Student: The target is the Burkholderia inclusion body protein: MAEPNQPADEPARCSDVLVIADVATLLDAYPDASLDPDAPTPVGGKYLYVMYGGVEQALGRNDSRIVAPLSPGDALHLHESALSLYGEKRVLFYRMTPADMGIVGPIELHTRESTVVVPNPDDPMQPRAQDLTEHFWRVPLAAVGSTDCEADFMIADRTCAPLAYFTWQVRIEVLGDTSPA

The starting nanobody is: DVQLVESGGGSVQAGGSLRLSCAASGKTLSNLKVGWFRQAPGKEREGVAAGYPSVDNIYYADSVKGRFTVSLDNAENTVYLQMNSLKPEDTALYYCAATVRRGSDYLAPDYYDYWGQGTQVTVSS

Modelled complex:
Amino acid sequence: MAEPNQPADEPARCSDVLVIADVATLLDAYPDASLDPDAPTPVGGKYLYVMYGGVEQALGRNDSRIVAPLSPGDALHLHESALSLYGEKRVLFYRMTPADMGIVGPIELHTRESTVVVPNPDDPMQPRAQDLTEHFWRVPLAAVGSTDCEADFMIADRTCAPLAYFTWQVRIEVLGDTSPA
Amino acid sequence: DVQLVESGGGSVQAGGSLRLSCAASGKTLSNLKVGWFRQAPGKEREGVAAGYPSVDNIYYADSVKGRFTVSLDNAENTVYLQMNSLKPEDTALYYCAATVRRGSDYLAPDYYDYWGQGTQVTVSS
Repeated sequence: MAEPNQPADEPARCSDVLVIADVATLLDAYPDASLDPDAPTPVGGKYLYVMYGGVEQALGRNDSRIVAPLSPGDALHLHESALSLYGEKRVLFYRMTPADMGIVGPIELHTRESTVVVPNPDDPMQPRAQDLTEHFWRVPLAAVGSTDCEADFMIADRTCAPLAYFTWQVRIEVLGDTSPA
Repeated sequence: DVQLVESGGGSVQAGGSLRLSCAASGKTLSNLKVGWFRQAPGKEREGVAAGYPSVDNIYYADSVKGRFTVSLDNAENTVYLQMNSLKPEDTALYYCAATVRRGSDYLAPDYYDYWGQGTQVTVSS
């Protein structure tokens, strides 16, 4: 479905946010983490880093806040990644639930087919295209304000075997469009 | 399934302290949203303190902030409510509750799935 039409002057905006989990440190800190996806283990925010563009947004903070200087009707696209040696373990959100649906609407997984540029090992100066399925979690912004959100994620190895289920309590702050003119 | 058993209620004079306990079996409390609720005679059940005690993420009702504290003993699978500076208006049947539901108002009783039987706290003037 196409993005919803706004009043005739502007299309809806979206911004990308990257959440990076320190997987090795997290698993070491929680050796008895839950294997029940319906009762994930709560984690402190120091293991998850939020990255986005702009000077104030690009702090790489681990303070359990996601800040959206965007207007109601806009959205965030959340991408999760593992900070993992050799990439053997992955972090995947599997459920994200805001506390106040009047601030942030239902958060859902979206996928799209994409052509991306990848390294060419035969000639790194000549990169090549590869088709893949991308995913992101779409966070619709319904009103200015803030809400807590329970972001549930798993750590899985490359066999798709879940190693742990965690829940991250993150505050999503919708500031409205405060960009300078 | 989780079973919750409260204890530690009793009578105390205003200004006194009590510590309530909620022992759980069936599920590890550290992985659940856990709360303390209370109901005075003729009133609706209200949230006192609730959240994720394992990460010290607890929301307190305004009427108890600074006086009540939630803590968790993982080894005993038990959550506590330390109640200090008690007032007669704190008199109520106190319940422990737990849930796996997401995104709810932590202090709203309607979102909790598992409940204890309650323990009476009476504060005399």

All structures and binding effects here are computed, not measured.

Numbering each chain sequentially, what does the binder mutation V55I do?

Tutor: It is computed to be favorable and becomes the template, the design that mutations build on. This CDR2 residue still rests against target P42 and V43, and isoleucine's extra carbon may fill that nonpolar patch better. Binder Y106 also gains a hydrogen bond to target Q169, while binder Y52 loses one to target E150.

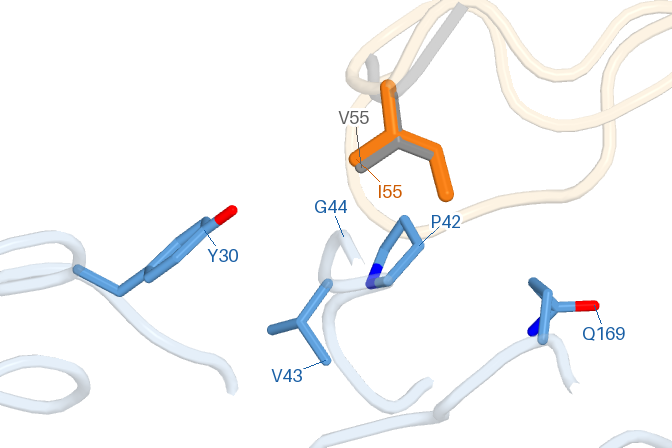
V55I beside target P42 and V43, with the old side chain gray, the new orange and target residues blue. Only one of the repeated predictions is pictured each time, with dashes for its possible hydrogen bonds; the text follows the consensus of the predictions, so the two can differ.

Student: What about Y106S in CDR3?

Tutor: That is computed to be strongly unfavorable. The tyrosine hydrogen-bonds to target Q169, and serine is probably too short to reach. No reliable binding pose emerges.

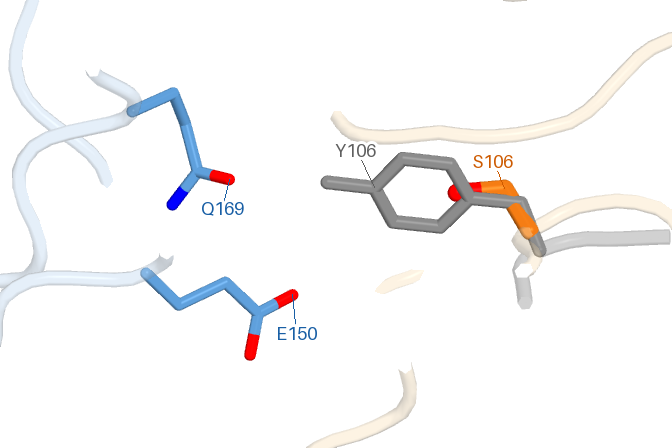
Y106S near target E150 and Q169.

Student: And Y59T+R102H?

Tutor: The pair is computed to be very unfavorable, leaving the pose uncertain. In the template, binder Y59 hydrogen-bonds to target D148, and binder R102 forms salt bridges with target E150 and D152. Histidine, shorter and mostly neutral, would struggle to replace arginine, though either mutation could be responsible.

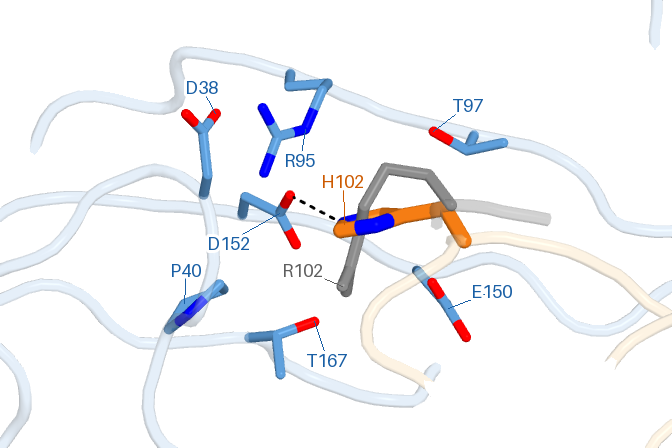
R102H among target R95, T97, E150 and D152.

Student: How does K33H+Y59R+G103Y fare?

Tutor: It is computed to be highly unfavorable, with no dependable pose. Target E150 normally takes a salt bridge from binder K33 and a hydrogen bond from the binder's G103 backbone. Both may be disturbed, but the three effects cannot be separated.

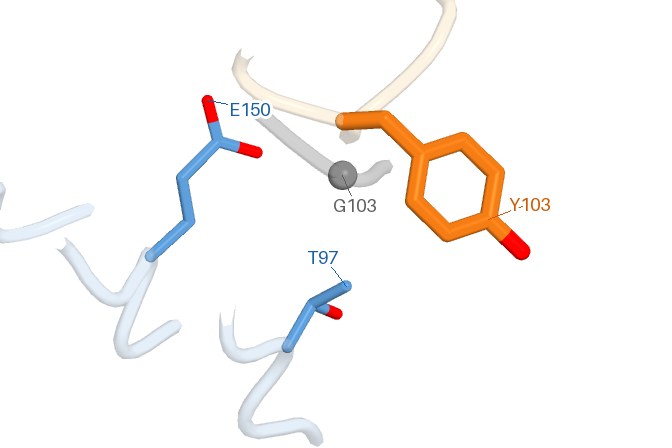
G103Y near target T97 and E150.

Student: What comes of L32T+V100W+S104I?

Tutor: This variant is computed to be about neutral, so the template stays. Binder positions 32 and 100 loosen their contact with target A39, as 104 does with target A99. Gains elsewhere, including a hydrogen bond from binder Y52 to target E150, may compensate.

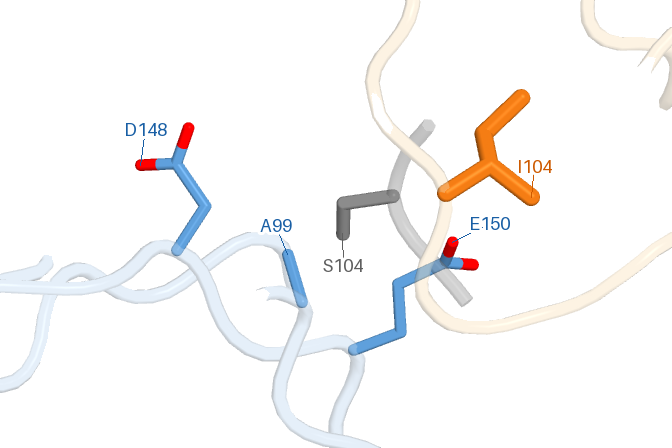
S104I near target A99, D148 and E150.

Student: And S30G+K33Q+G103S?

Tutor: Together they are computed to be strongly unfavorable, and the binder cannot be placed reliably. Glutamine lacks the charge that pairs binder K33 with target E150, and serine may constrain the backbone at 103. Binder S30 only grazes target P42, but its replacement could matter too.

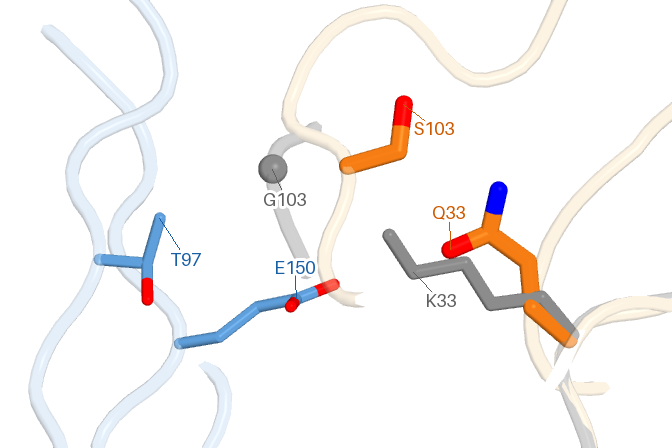
G103S+K33Q laid onto the template's pose, near target T97 and E150.

Student: What does S30L+Y59K do?

Tutor: It is computed to be favorable, and both mutations enter the template. Lysine turns the hydrogen bond with target D148 into a salt bridge, a plausible gain. Leucine, like serine, only brushes target P42, although neighboring binder N31 now settles against target A39 and P40. Either change could be helping.

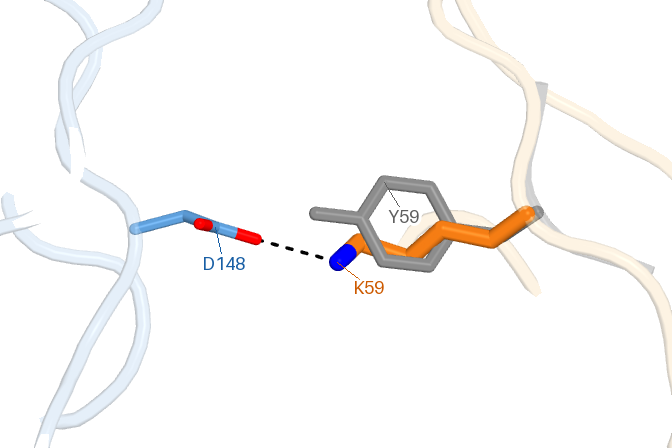
Y59K beside target D148.

Student: How about T28P+V100K+S104V?

Tutor: Computed to be favorable, this variant becomes the template. Binder K100 lies against target D38, which valine hardly reached, and its positive charge may suit that acidic loop. Binder P28 makes no lasting contact, V104 skims target E150, and binder Y52 gains contact with target T167. No single mutation can take the credit.

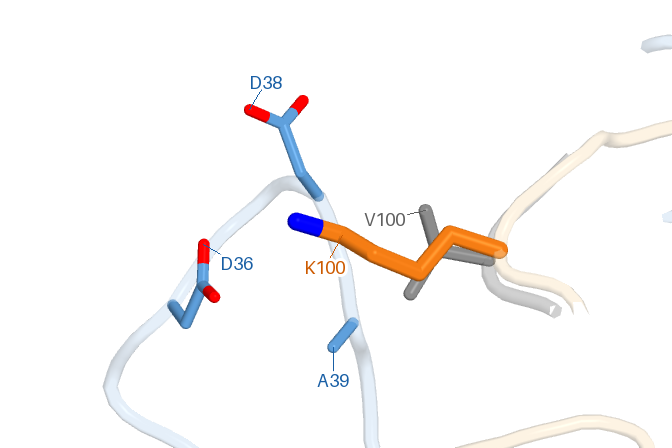
V100K near target D36, D38 and A39.

Student: What happens with N31G+I55Y+Y106F?

Tutor: The set is computed to be very unfavorable, without a trustworthy pose. Glycine removes the side chain that sits on target A39, P40 and T41, while phenylalanine lacks the hydroxyl for bonding to target Q169. Tyrosine might also crowd target P42 and V43.

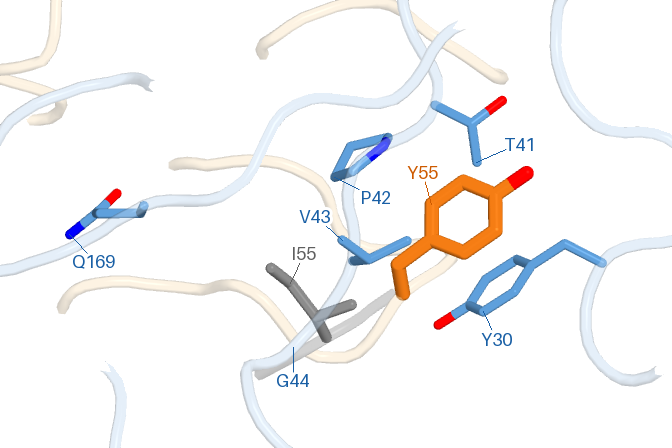
I55Y near target P42, V43 and G44.

Student: And Y52K+G103L?

Tutor: That pair is computed to be strongly unfavorable, and its pose is unresolved. Binder Y52 lies against target P42, T167 and Q169, and both original residues hydrogen-bond to target E150. Lysine may be a poor substitute for the flat ring, and leucine may not fit where glycine does.

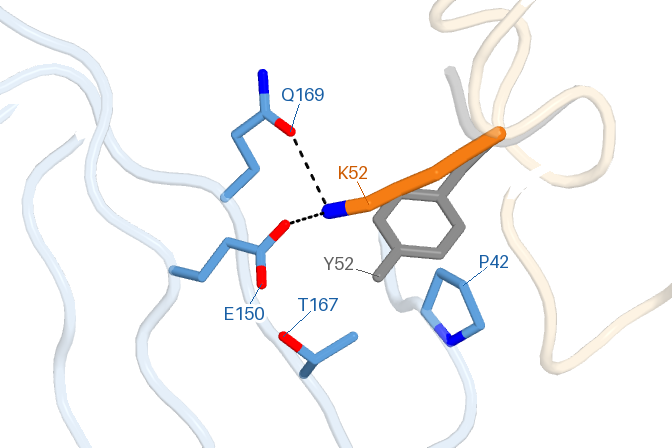
Y52K among target P42, E150, T167 and Q169.

Student: What of N31V+R101Y+R102H?

Tutor: It is computed to be highly unfavorable, with no convincing placement. Binder R101 hardly meets the target, so likelier causes are losing N31's hydrogen bond to target T41 or R102's bonds to target E150, D152 and T167.

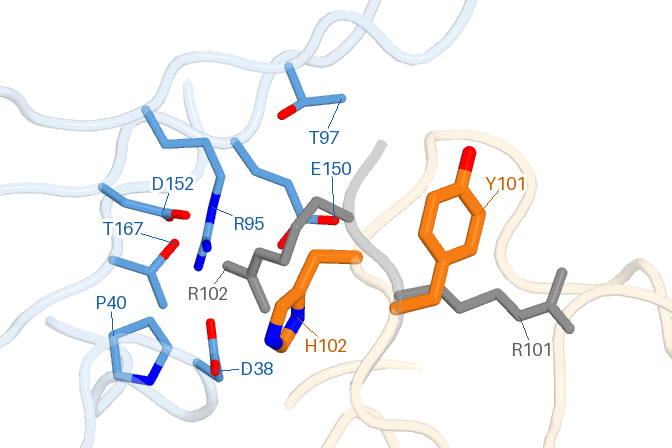
R101Y+R102H laid onto the template's pose, near target E150, D152 and T167.

Student: What does L30V do in CDR1?

Tutor: The mutation is computed to be favorable and joins the template. Both side chains just graze target P42, so the contacts do not explain the gain.

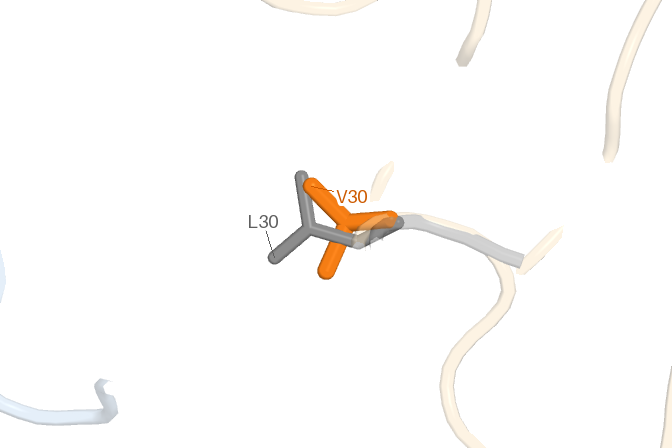
Close-up of L30V on the binder.

Student: And R101L alone?

Tutor: It is computed to be roughly neutral and is not kept. Leucine brushes target E150 just as arginine does, suggesting that this CDR3 charge contributes little.

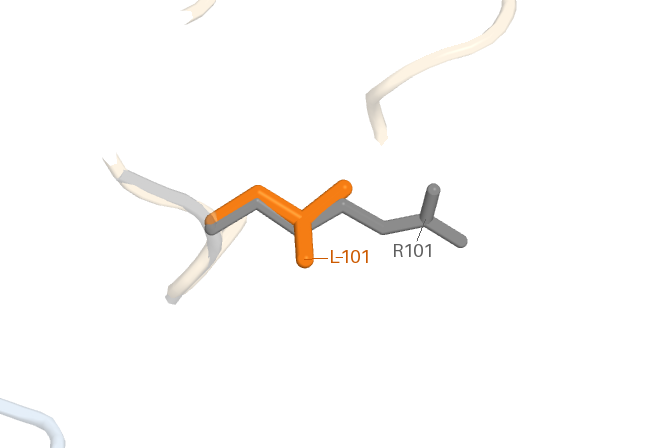
Close-up of R101L on the binder.

Student: How does Y52I+I55V+G103L fare?

Tutor: The combination is computed to be very unfavorable, giving no reliable pose. It removes binder Y52's ring and hydroxyl, reverses the earlier mutation facing target P42 and V43, and adds bulk where the backbone meets target E150. Each could contribute.

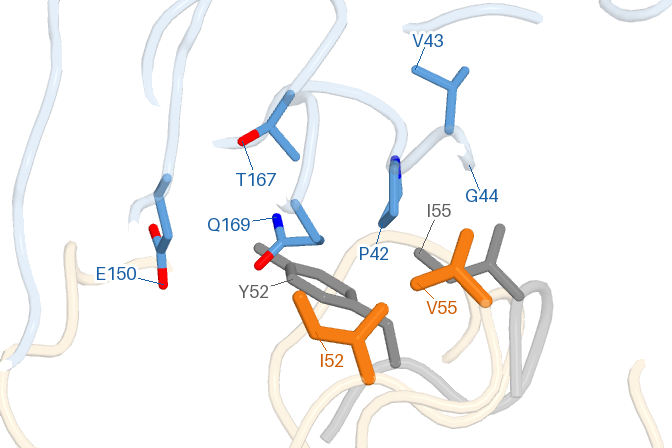
Y52I+I55V near target P42, V43, E150 and Q169.

Student: What about G103F by itself?

Tutor: It is computed to be unfavorable. The backbone hydrogen bond to target E150 gives way to a faint contact, and binder N31 loses target P40, although binder V104 gains target A99. Glycine's small size probably lets the loop approach closely enough to bond.

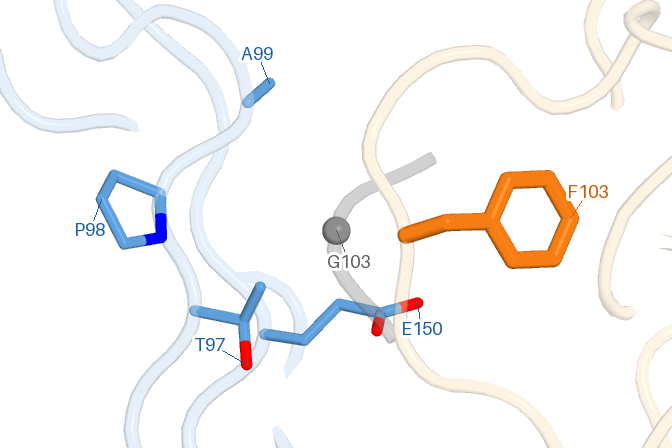
G103F near target T97, P98, A99 and E150.

Student: And N31I?

Tutor: This one is computed to be strongly unfavorable. Isoleucine still touches target T41 but loses the hydrogen bond to it, along with the contacts to target A39 and P40. The site seems to need asparagine's polar amide, rather than merely something of similar size.

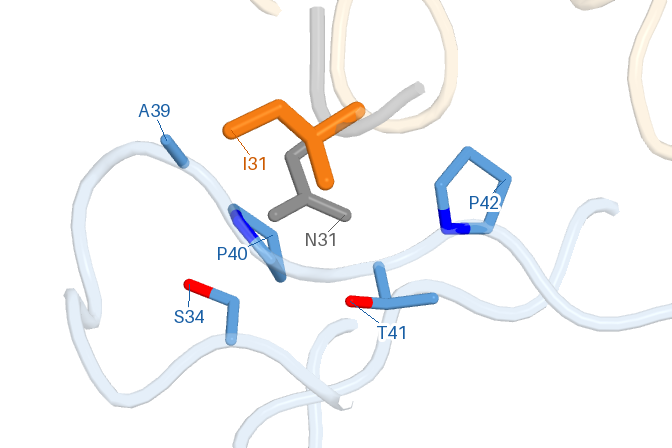
N31I beside target A39, P40 and T41.

Student: What does V30N do?

Tutor: It is computed to be highly unfavorable. The marginal contact with target P42 persists, while binder Y52 loses contact with target T167. An indirect effect on loop shape is possible, but the contacts hardly explain so large a drop.

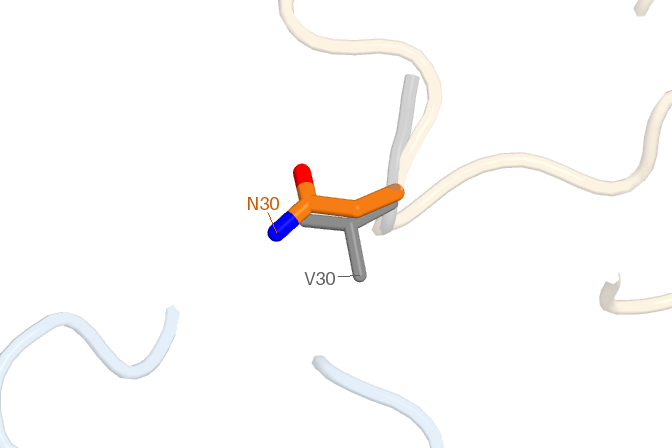
Close-up of V30N on the binder.

Student: And Y52N?

Tutor: The change is computed to be very unfavorable. Asparagine keeps contact with target P42 but loses target T167, Q169 and the hydrogen bond to E150. Tyrosine's long aromatic side chain apparently spans the target's loop and strands as a short amide cannot.

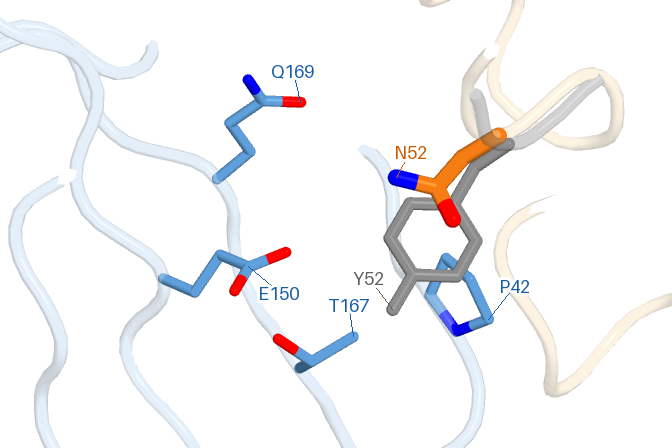
Y52N among target P42, E150, T167 and Q169.

Student: Which design is best overall?

Tutor: The template carrying T28P+S30V+V55I+Y59K+V100K+S104V, computed to be far more favorable than the start, with a confidently predicted interface: DVQLVESGGGSVQAGGSLRLSCAASGKPLVNLKVGWFRQAPGKEREGVAAGYPSIDNIKYADSVKGRFTVSLDNAENTVYLQMNSLKPEDTALYYCAATKRRGVDYLAPDYYDYWGQGTQVTVSS

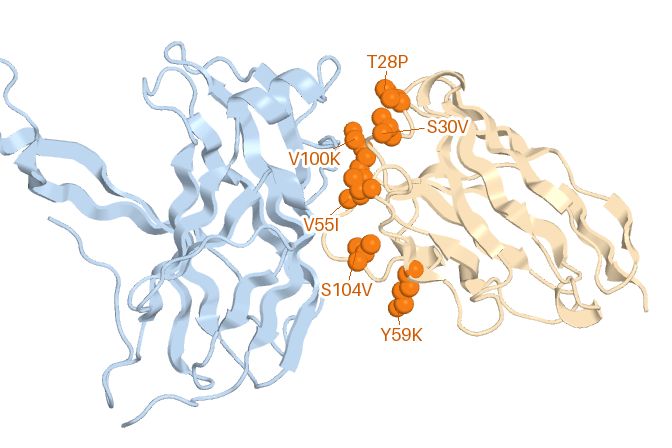
The final complex, with the target pale blue, the binder pale orange and side chains that differ from the start as orange spheres.

Student: So what does this target want from a binder?

Tutor: The predictions favor positive charges and hydrogen bond donors facing its acidic strands. Binder K33 and R102 pair with target E150, R102 also reaches target D152, and glycine at binder position 103 offers its backbone. Lysines at binder positions 59 and 100 also look suitable, with K100 bridging to target D36 in the final model, though neither is tested alone.

Along the target loop from A39 to V43, the models favor binder N31's amide and I55's branched nonpolar side chain. They also favor binder tyrosines at 52, linking loop and strands, and at 106, bonding to target Q169. Valine is preferred at binder position 30, for unclear reasons.

For predicted binding, avoid shortening those tyrosines, adding bulk at 103, or placing isoleucine at 31 or asparagine at 30. Be wary of removing the charges at 33 and 102 as well, although that evidence comes only from combined mutations.